The target was a DUF4258 domain-containing protein from Planctomycetota.

Target sequence: MPFYRYQWTRESEVHLAENGVTPEDFEEVVGDPDWVQSSRTTGRPIAFGATTTGKYLACVYELLDEVTVLPITAYEPDEG

Starting nanobody (VHH), numbered sequentially rather than by an antibody scheme: QVQLVESGGGLVQPGGSLRLSCAASGFTDKHRIMGWFRQDPGKEREFVAALLWFYDIKAYADSVKGRFTISRDNAKNTLYLQMNNPKPEDTAVYYCARKKGGGGNYDVGSYAYWGQGTQVTVSS

Folding the sequences together gives this model.
């Protein structure tokens, strides 16, 4: 996996915190995901994976360039 | 220990349907990822579909979207591939597989456990 630069903003950090997700959790998943897919509606990548803190997350982001990630949102997926 | 056993292959006519099954044993990992791949003789295995088991999240190769459906039965620990409207180019040996870890869900090299395969032949 590439080394990414993450462009965290106050807004994105607060938004993720509302879902119980830290920047560290997000970066752990996006940097080494189990599963990646594109959002059907926006085309944004969604990375899925486990964190060392015991969460399983879906992380939505944009690639601003080959190495720069803009975090958008993250959440724990519902059981299917 | 870990075993994957495919069944349900056979001859099918274009426009018909066929359902493949993969009985899995030896693992119960909640976050397991399983998939279907297919292979013509002398070629590399090609991604068909994958499923993130617990969350029932699915991905498909573009060539099968809208025609094939991956699903699972938790109680039977069984993965399915429903093949609707098959075409002659869908003829192949179909393999059930379980992902071993990181890497793309489309990438053959990301899968460690494989079944023996089941032949699907779509008559022309």
């Amino acid at each position: 996996m590439p080394f990414y630069r993450y462009q965290w903003t106050r807004e994105s950090e607060v938004h993720l915190a509302e879902n119980g997700v830290t920047p560290e959790d997000f970066e752990e998943v996006v940097g080494d995901p189990d599963w990646v897919q594109s959002s059907r509606t926006t085309g944004r990548p969604i990375a899925f994976g486990a964190t060392t803190t015991g969460k399983y997350l879906a992380c939505v982001y944009e690639l601003l360039d080959e190495v720069t990630v803009l975090p958008i949102t993250a959440y724990e997926p519902d059981e299917g | 220990q870990v075993q994957l056993v495919e069944s349900g292959g056979g001859l099918v006519q274009p426009g018909g349907s066929l359902r493949l099954s993969c009985a899995a044993s030896g693992f119960t990992d909640k976050h397991r990822i399983m998939g279907w791949f297919r292979q013509d003789p002398g070629k590399e295995r090609e991604f068909v579909a994958a499923l993130l088991w617990f969350y029932d999240i699915k991905a498909y190769a573009d060539s099968v979207k809208g025609r094939f459906t991956i699903s699972r039965d938790n109680a039977k620990n069984t993965l399915y591939l429903q093949m609707n409207n098959p075409k002659p180019e869908d003829t192949a040996v179909y393999y059930c597989a379980r992902k071993k870890g990181g890497g793309g869900n489309y990438d053959v090299g990301s899968y460690a456990y494989w079944g023996q395969g089941t032949q699907v032949t779509v008559s022309s």

All structures and binding effects described here were computed, not measured.

## Round 1: Asp56Tyr and Gly103Phe

In the binder, Asp56 of CDR2 rested against target Gly80, while Gly103 of CDR3 only grazed target Pro33 and Asp34. With both made aromatic, predicted binding was about the same, and the starting design remained the current lead. The new tyrosine still met Gly80 and the phenylalanine settled on Pro33, with no evident net benefit.

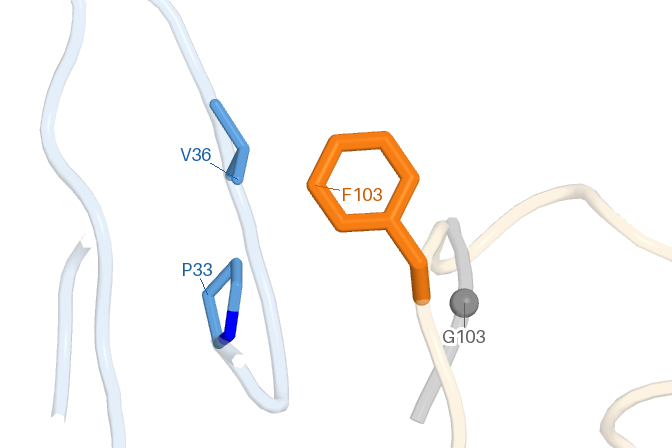
Gly103Phe near target Pro33 and Val36, with the old side chain gray, the new one orange and target residues blue. Only one of the repeated predictions is pictured each time, with dashes for its possible hydrogen bonds; a bond that most other predictions lack is treated as absent in the text.

## Round 2: Lys100Glu and Asn105Gln

Both changes were in CDR3. Lys100 had no lasting target contact, whereas Asn105 lay against target Trp35 and hydrogen-bonded to the backbone of target Val36. The variant was a better predicted binder and became the current lead.

Gln105 made the same contacts, and Glu100 stayed off the target. The longer amide may have reached the strand more comfortably, or the charge reversal may have helped indirectly; the contacts did not settle it.

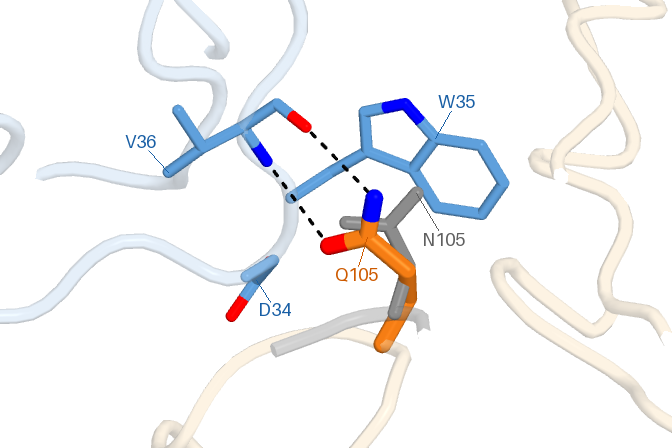
Asn105Gln beside target Asp34, Trp35 and Val36.

## Round 3: Leu52Phe, Asp56Leu and Lys58Phe

In CDR2, Leu52 sat against the target aromatics Trp35, Phe48 and Tyr56, while Asp56 and Lys58 brushed target Gly80 and Trp35, respectively. Predicted binding was weaker after the three changes, so they were dropped.

Phe52 touched the same aromatics, Leu56 made no stable contact and Phe58 hardly reached Trp35. Binder Gly103 gained a backbone hydrogen bond to target Asp32, but binder Phe54 and Tyr55 lost target Glu79 and Tyr56, respectively. The added bulk may have shifted CDR2.

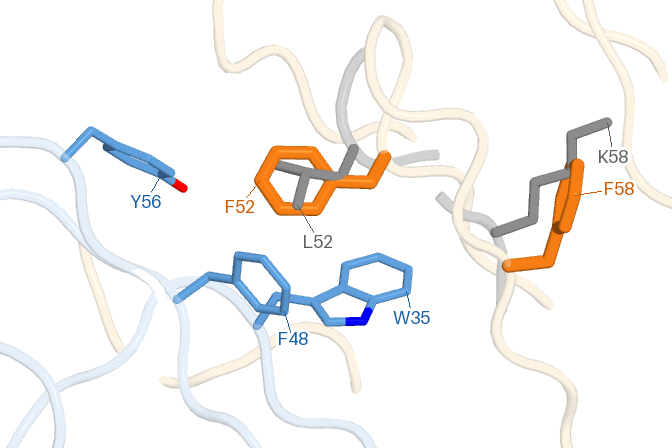
Leu52Phe and Lys58Phe with target Trp35, Phe48 and Tyr56.

## Round 4: Leu52His and Gly103Lys

Binder Leu52, still against target Trp35, Phe48 and Tyr56, became histidine, and Gly103, skimming target Asp32 and Pro33, became lysine. Predicted binding was stronger, and both changes were kept.

His52 gave up Phe48 but held Trp35 and Tyr56, adding a hydrogen bond to the latter. A compact polar ring plausibly suits aromatic neighbors that can hydrogen-bond too. Lys103 bonded through its backbone to Asp32 and to the Pro33 backbone. Either change could have supplied the gain.

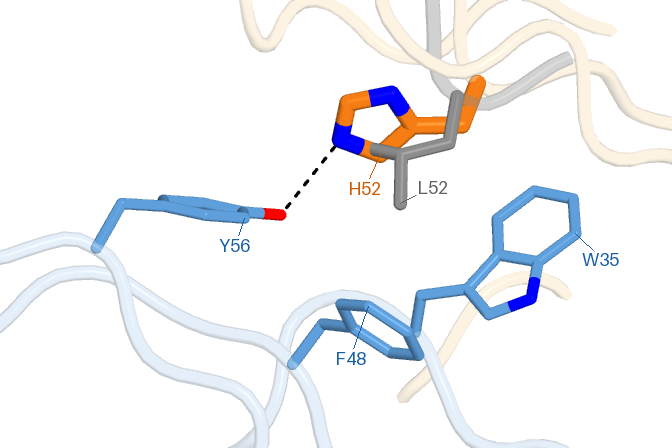
Leu52His with target Trp35, Phe48 and Tyr56.

## Round 5: Ala50Trp, Tyr55Lys and Gly104Ser

Binder Ala50 touched target Trp35, Tyr55 leaned on target Tyr56 and Pro77, and Gly104 shared a backbone hydrogen bond with target Pro33. Replacing all three gave a far poorer predicted binder, which was discarded.

The variant could not be placed reliably on the target. Crowding at Trp35, loss of the ring at 55 and restriction of the CDR3 backbone were all possible causes.

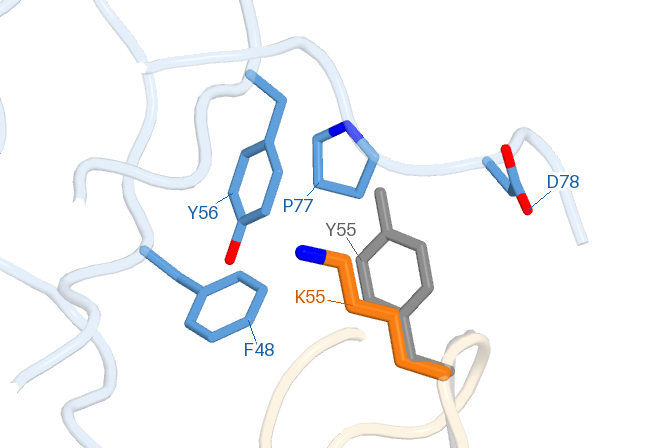
Tyr55Lys, overlaid on the earlier design's pose, with target Phe48, Tyr56, Pro77 and Asp78.

## Round 6: Ile57Leu and Val108Ile

Ile57 in CDR2 contacted target Trp35 and Phe48; Val108 in CDR3 had no regular partner on the target. These conservative changes left predicted binding essentially unchanged and were not kept. Leu57 met the same rings and Ile108 remained unengaged, suggesting that either aliphatic isomer could cover this patch.

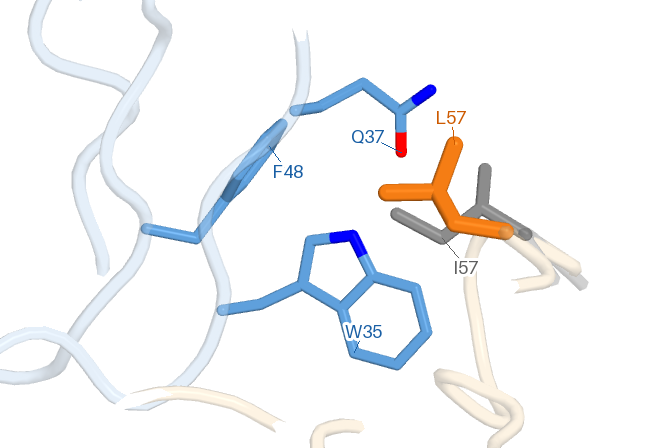
Ile57Leu near target Trp35, Gln37 and Phe48.

## Round 7: Tyr55Phe

This change removed the hydroxyl from CDR2 Tyr55, which lay against target Tyr56 and Pro77. The result was a better predicted binder and took over as the current lead.

Phe55 kept Pro77 and traded Tyr56 for target Phe48. In CDR1, Arg32 replaced His31 against target Tyr56. Without a hydroxyl needing water or a bonding partner, the ring probably fitted this hydrophobic spot more easily.

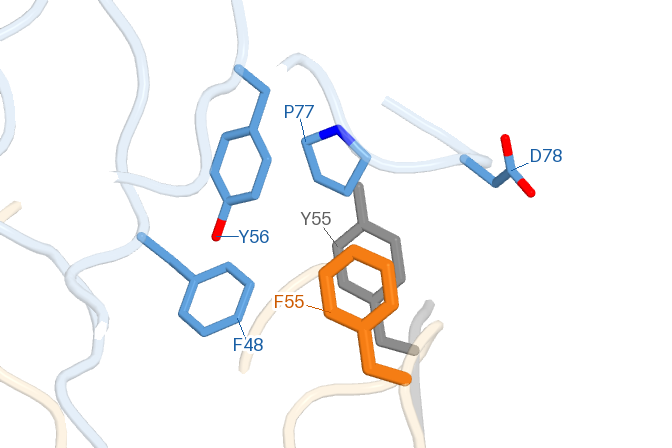
Tyr55Phe among target Phe48, Tyr56, Pro77 and Asp78.

## Round 8: His52Val and Lys99His

Binder His52 touched target Trp35 and Tyr56 and hydrogen-bonded to that tyrosine, while Lys99 in CDR3 rested on target Asp34. With both replaced, predicted binding was much weaker, and the current lead stood.

Val52 kept the packing but not the hydrogen bond, His99 lost hold of Asp34, and binder Phe54 left target Glu79. Losing either the bond or a positive charge beside an aspartate could explain the drop.

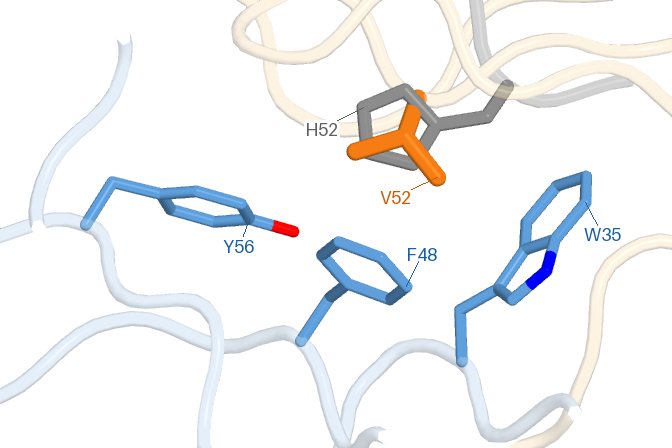
His52Val with target Trp35, Phe48 and Tyr56.

## Round 9: Gly101Ile

Gly101 in CDR3 made only glancing contact with target Asp34. Isoleucine there produced a much poorer predicted binder and was rejected.

Ile101 engaged Asp34 no further, and binder His31 replaced Arg32 on target Tyr56. Those contacts hardly explained so large a loss. Perhaps a beta-branched hydrophobic residue strained the loop or sat badly beside an acidic surface.

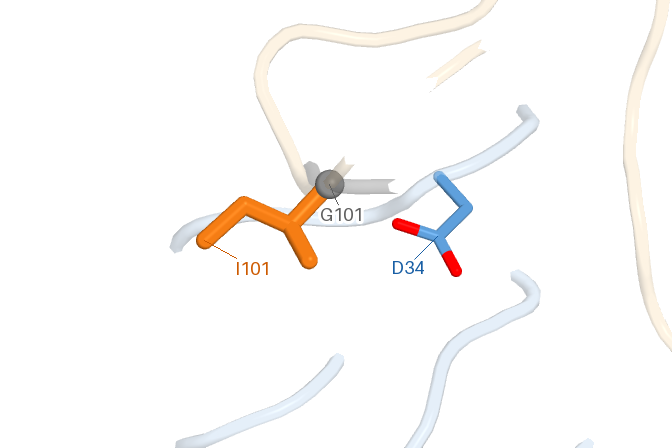
Gly101Ile next to target Asp34.

## Round 10: Gly101His and Gly102Tyr

These adjacent CDR3 glycines both grazed target Asp34, and Gly102 also skimmed target Asp32 and Pro33. Predicted binding was far weaker with rings at both positions, so the glycines stayed.

No dependable bound arrangement emerged. The rings may have kept the loop from lying close to the target, though neither could be blamed individually.

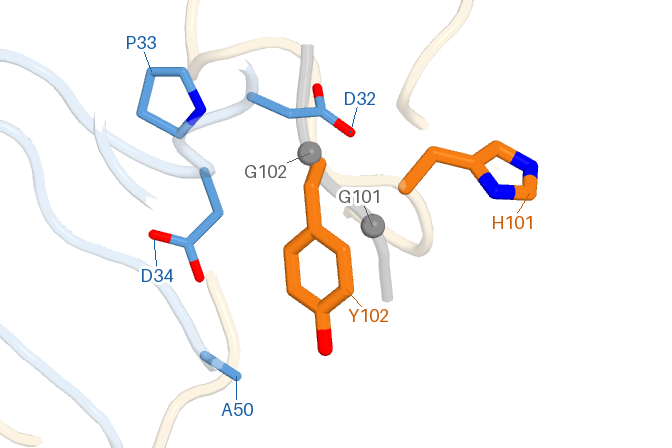
Gly102Tyr and Gly101His with target Asp32, Pro33, Asp34 and Ala50.

## Round 11: Gly101Arg

Binder Gly101, at the fringe of target Asp34, next became arginine. Predicted binding stayed about level, and the current lead was retained.

Arg101 reached target Ala50, and binder Lys30 formed a salt bridge with target Asp78. Binder His31 gained packing against target Tyr56, but Arg32 and His52 lost theirs, and Phe54 left target Glu79. Gains and losses may have cancelled. Unlike isoleucine, a flexible cationic side chain was tolerated here.

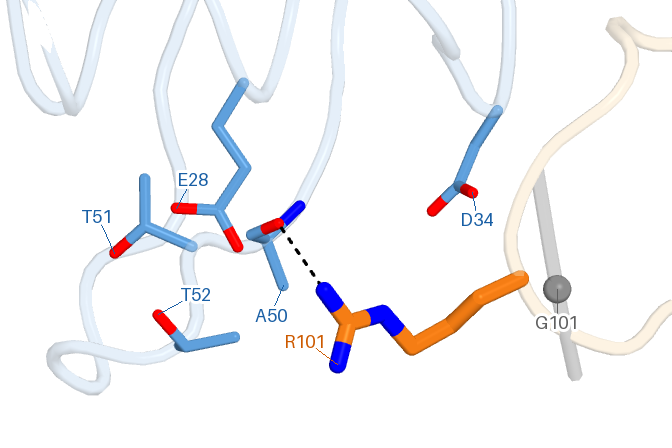
Gly101Arg with target Glu28, Asp34, Ala50, Thr51 and Thr52.

## Round 12: Arg32Leu and Ile33Leu

In CDR1, Arg32 lay on target Tyr56, and Ile33 on target Asp34 and Trp35. The double leucine variant was a far poorer predicted binder and was set aside.

Leu32 had no persistent contact, leaving Tyr56 to binder His31, while Leu33 kept both neighbors. The cost may have come from losing arginine's reach and charge, from altered shape at 33, or both.

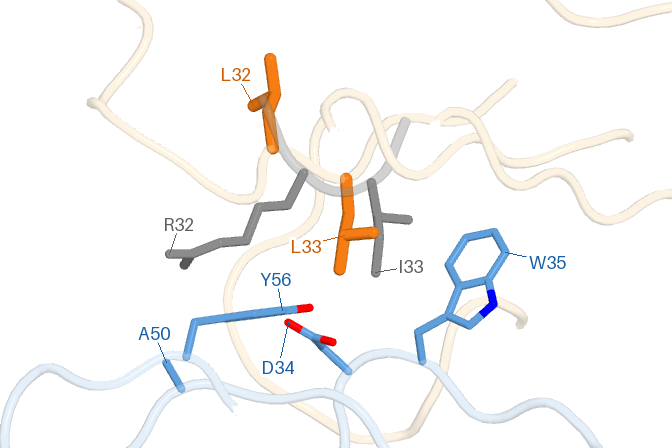
Ile33Leu and Arg32Leu with target Asp34, Trp35, Ala50 and Tyr56.

## Round 13: Phe54Lys

Phe54 in CDR2 rested against Glu79 in the target's acidic tail. With lysine in its place, predicted binding was weaker, so phenylalanine stayed.

Lys54 merely brushed target Asp78 and formed no salt bridge, and binder His31 again replaced Arg32 on target Tyr56. A complementary charge nearby apparently could not make up for the ring's packing.

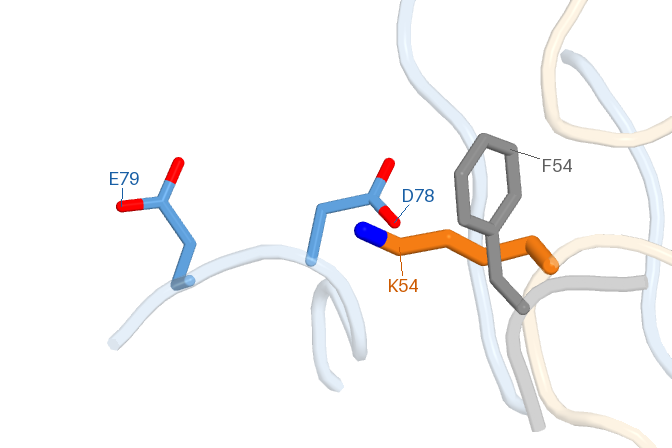
Phe54Lys beside target Asp78 and Glu79.

## Round 14: Gly102Lys and Gly104Arg

Binder Gly102 lightly touched target Asp32, Pro33 and Asp34, and Gly104 bonded backbone to backbone with Pro33. Making both basic gave much weaker predicted binding, and neither change was kept.

Lys102 met Asp32 and Arg104 met target Val36, but the backbone hydrogen bonds from binder positions 103 and 104 disappeared. Elsewhere, binder Phe54 gained a backbone bond with target Gly80, and His31 and Phe55 replaced Arg32 on target Tyr56. One or both glycines probably allowed the loop shape that CDR3's backbone bonding required.

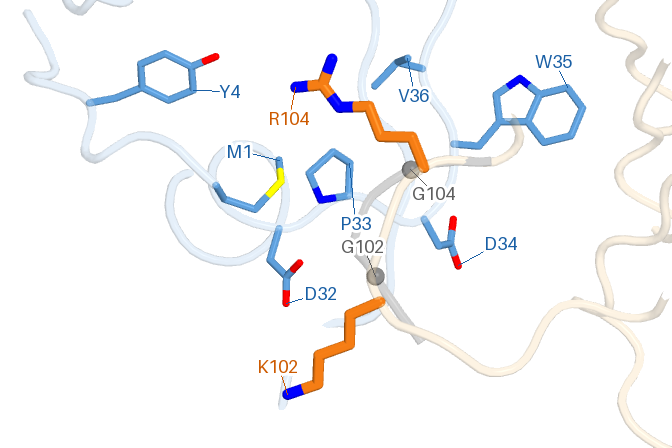
Gly104Arg and Gly102Lys with target Met1, Tyr4 and Asp32 through Val36.

## Round 15: Ile33Val and Lys103Gly

Binder Ile33, against target Asp34 and Trp35, was shortened, and Lys103, whose backbone bonded to target Asp32 and Pro33, reverted to glycine. This was a much poorer predicted binder and went no further.

Both positions kept their contacts, so these offered no explanation. Valine may have filled the space less well, or glycine may have loosened the loop and removed a useful charge.

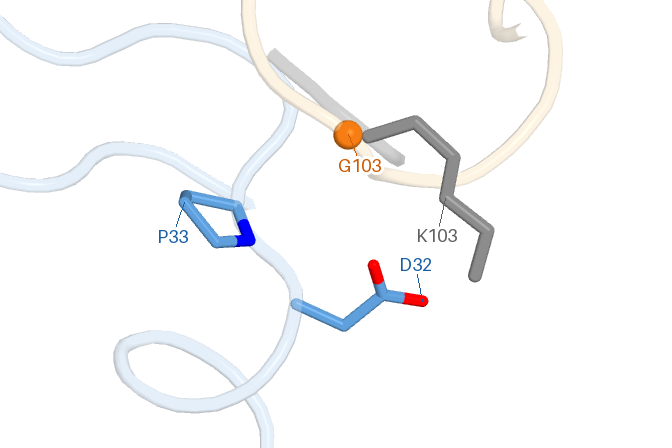
Lys103Gly beside target Asp32 and Pro33.

## Round 16: Ala59Trp and Gln105Phe

Binder Ala59 and Gln105 both touched target Trp35, and Gln105 also hydrogen-bonded to the backbones of target Asp34 and Val36. Predicted binding became far weaker with the two aromatics, leaving the current lead in place.

The modelled complex was too uncertain to read contacts from. Large rings may not have fitted around Trp35, and phenylalanine has no amide to offer Val36.

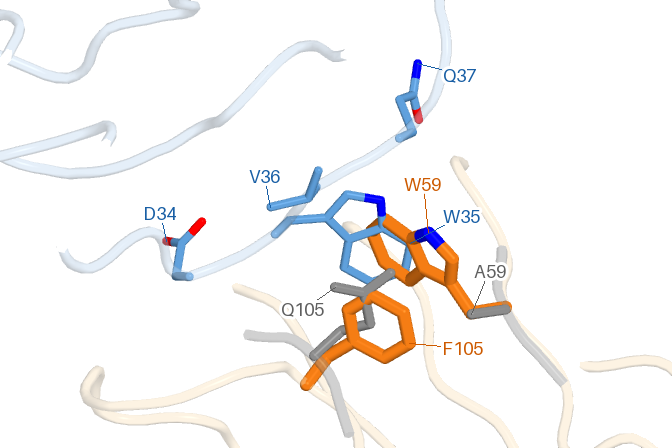
Gln105Phe and Ala59Trp, overlaid on the earlier design's pose, with target Asp34 through Gln37.

## Round 17: Arg32Val

Here CDR1 Arg32, which lay against target Tyr56, was changed alone. The valine variant was a poorer predicted binder and was dropped.

Val32 had no consistent target contact. Binder His31 moved onto Tyr56 while His52 lost its packing there, and Phe54 picked up target Asp78. Together with round 12, this suggested that shorter hydrophobic residues could not stand in for arginine's length or charge.

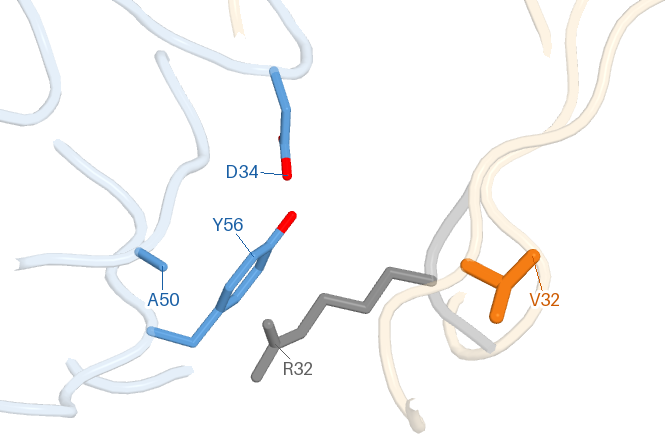
Arg32Val with target Asp34, Ala50 and Tyr56.

## Round 18: His31Tyr, Lys58Thr and Gly101Arg

One change fell in each CDR. In the current lead, His31 had no stable target contact, Lys58 grazed target Trp35 and Gly101 grazed target Asp34. Predicted binding was stronger, and all three were kept.

Tyr31 lay against target Tyr56 and Pro77, while binder Arg32 left Tyr56. Thr58 only skimmed target Trp35 and Gln37. Arg101 formed a salt bridge with target Glu28 and a hydrogen bond to the backbone of target Ala50. Binder Lys30 also paired with target Asp78, and Phe54 moved from target Glu79 to Pro77 and Asp78.

Gly101Arg alone had been neutral, so the gain probably depended on at least one companion change, perhaps through Tyr31's added packing.

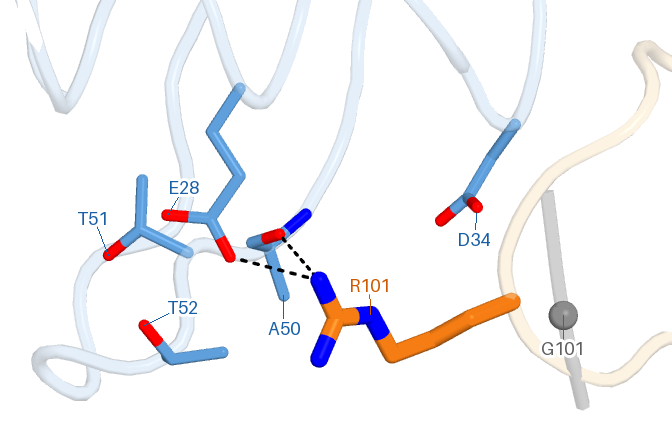
Gly101Arg with target Glu28, Asp34, Ala50, Thr51 and Thr52.

## The resulting design

The round 18 design was the best overall and a far better predicted binder than the start. It carried His31Tyr, Leu52His, Tyr55Phe, Lys58Thr, Lys100Glu, Gly101Arg, Gly103Lys and Asn105Gln.

Final sequence: QVQLVESGGGLVQPGGSLRLSCAASGFTDKYRIMGWFRQDPGKEREFVAALHWFFDITAYADSVKGRFTISRDNAKNTLYLQMNNPKPEDTAVYYCARKERGKGQYDVGSYAYWGQGTQVTVSS

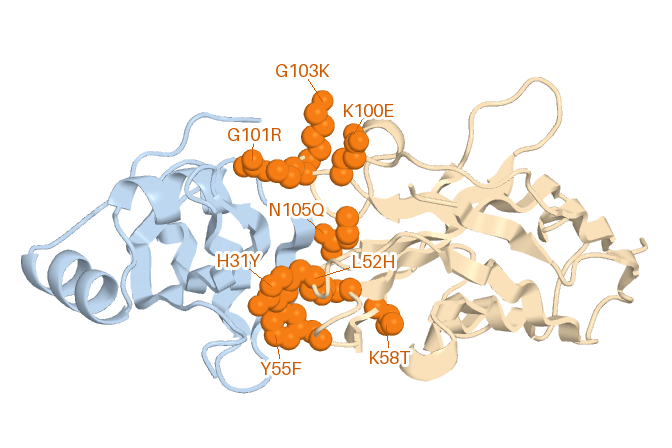
The final complex, with the target pale blue, the binder pale orange and side chains that differ from the start as orange spheres.

Around target Trp35, the predictions favored modestly sized binder side chains: isoleucine at 33, alanine at 50 and 59, isoleucine or leucine at 57, and glutamine at 105, which also bonded to the strand's backbone. Across target Phe48, Tyr56 and Pro77, they favored rings: Tyr31, a hydrogen-bonding His52, Phe54 and Phe55. Only Tyr55Phe was shown to give a predicted gain on its own.

Along target Asp32 to Asp34, the favored CDR3 bonded through its backbone, with glycines at 102 and 104 flanking Lys103. Basic binder residues suited places where they met an acidic target partner, as Lys30 did with Asp78, Lys99 with Asp34 and Arg101 with Glu28.

The predictions argued directly against valine for binder Arg32, lysine for Phe54 and isoleucine at 101. Less certainly, since those changes came in groups, they disfavored crowding target Trp35 with large aromatics and replacing binder Gly102 or Gly104, even with charges complementary to the target.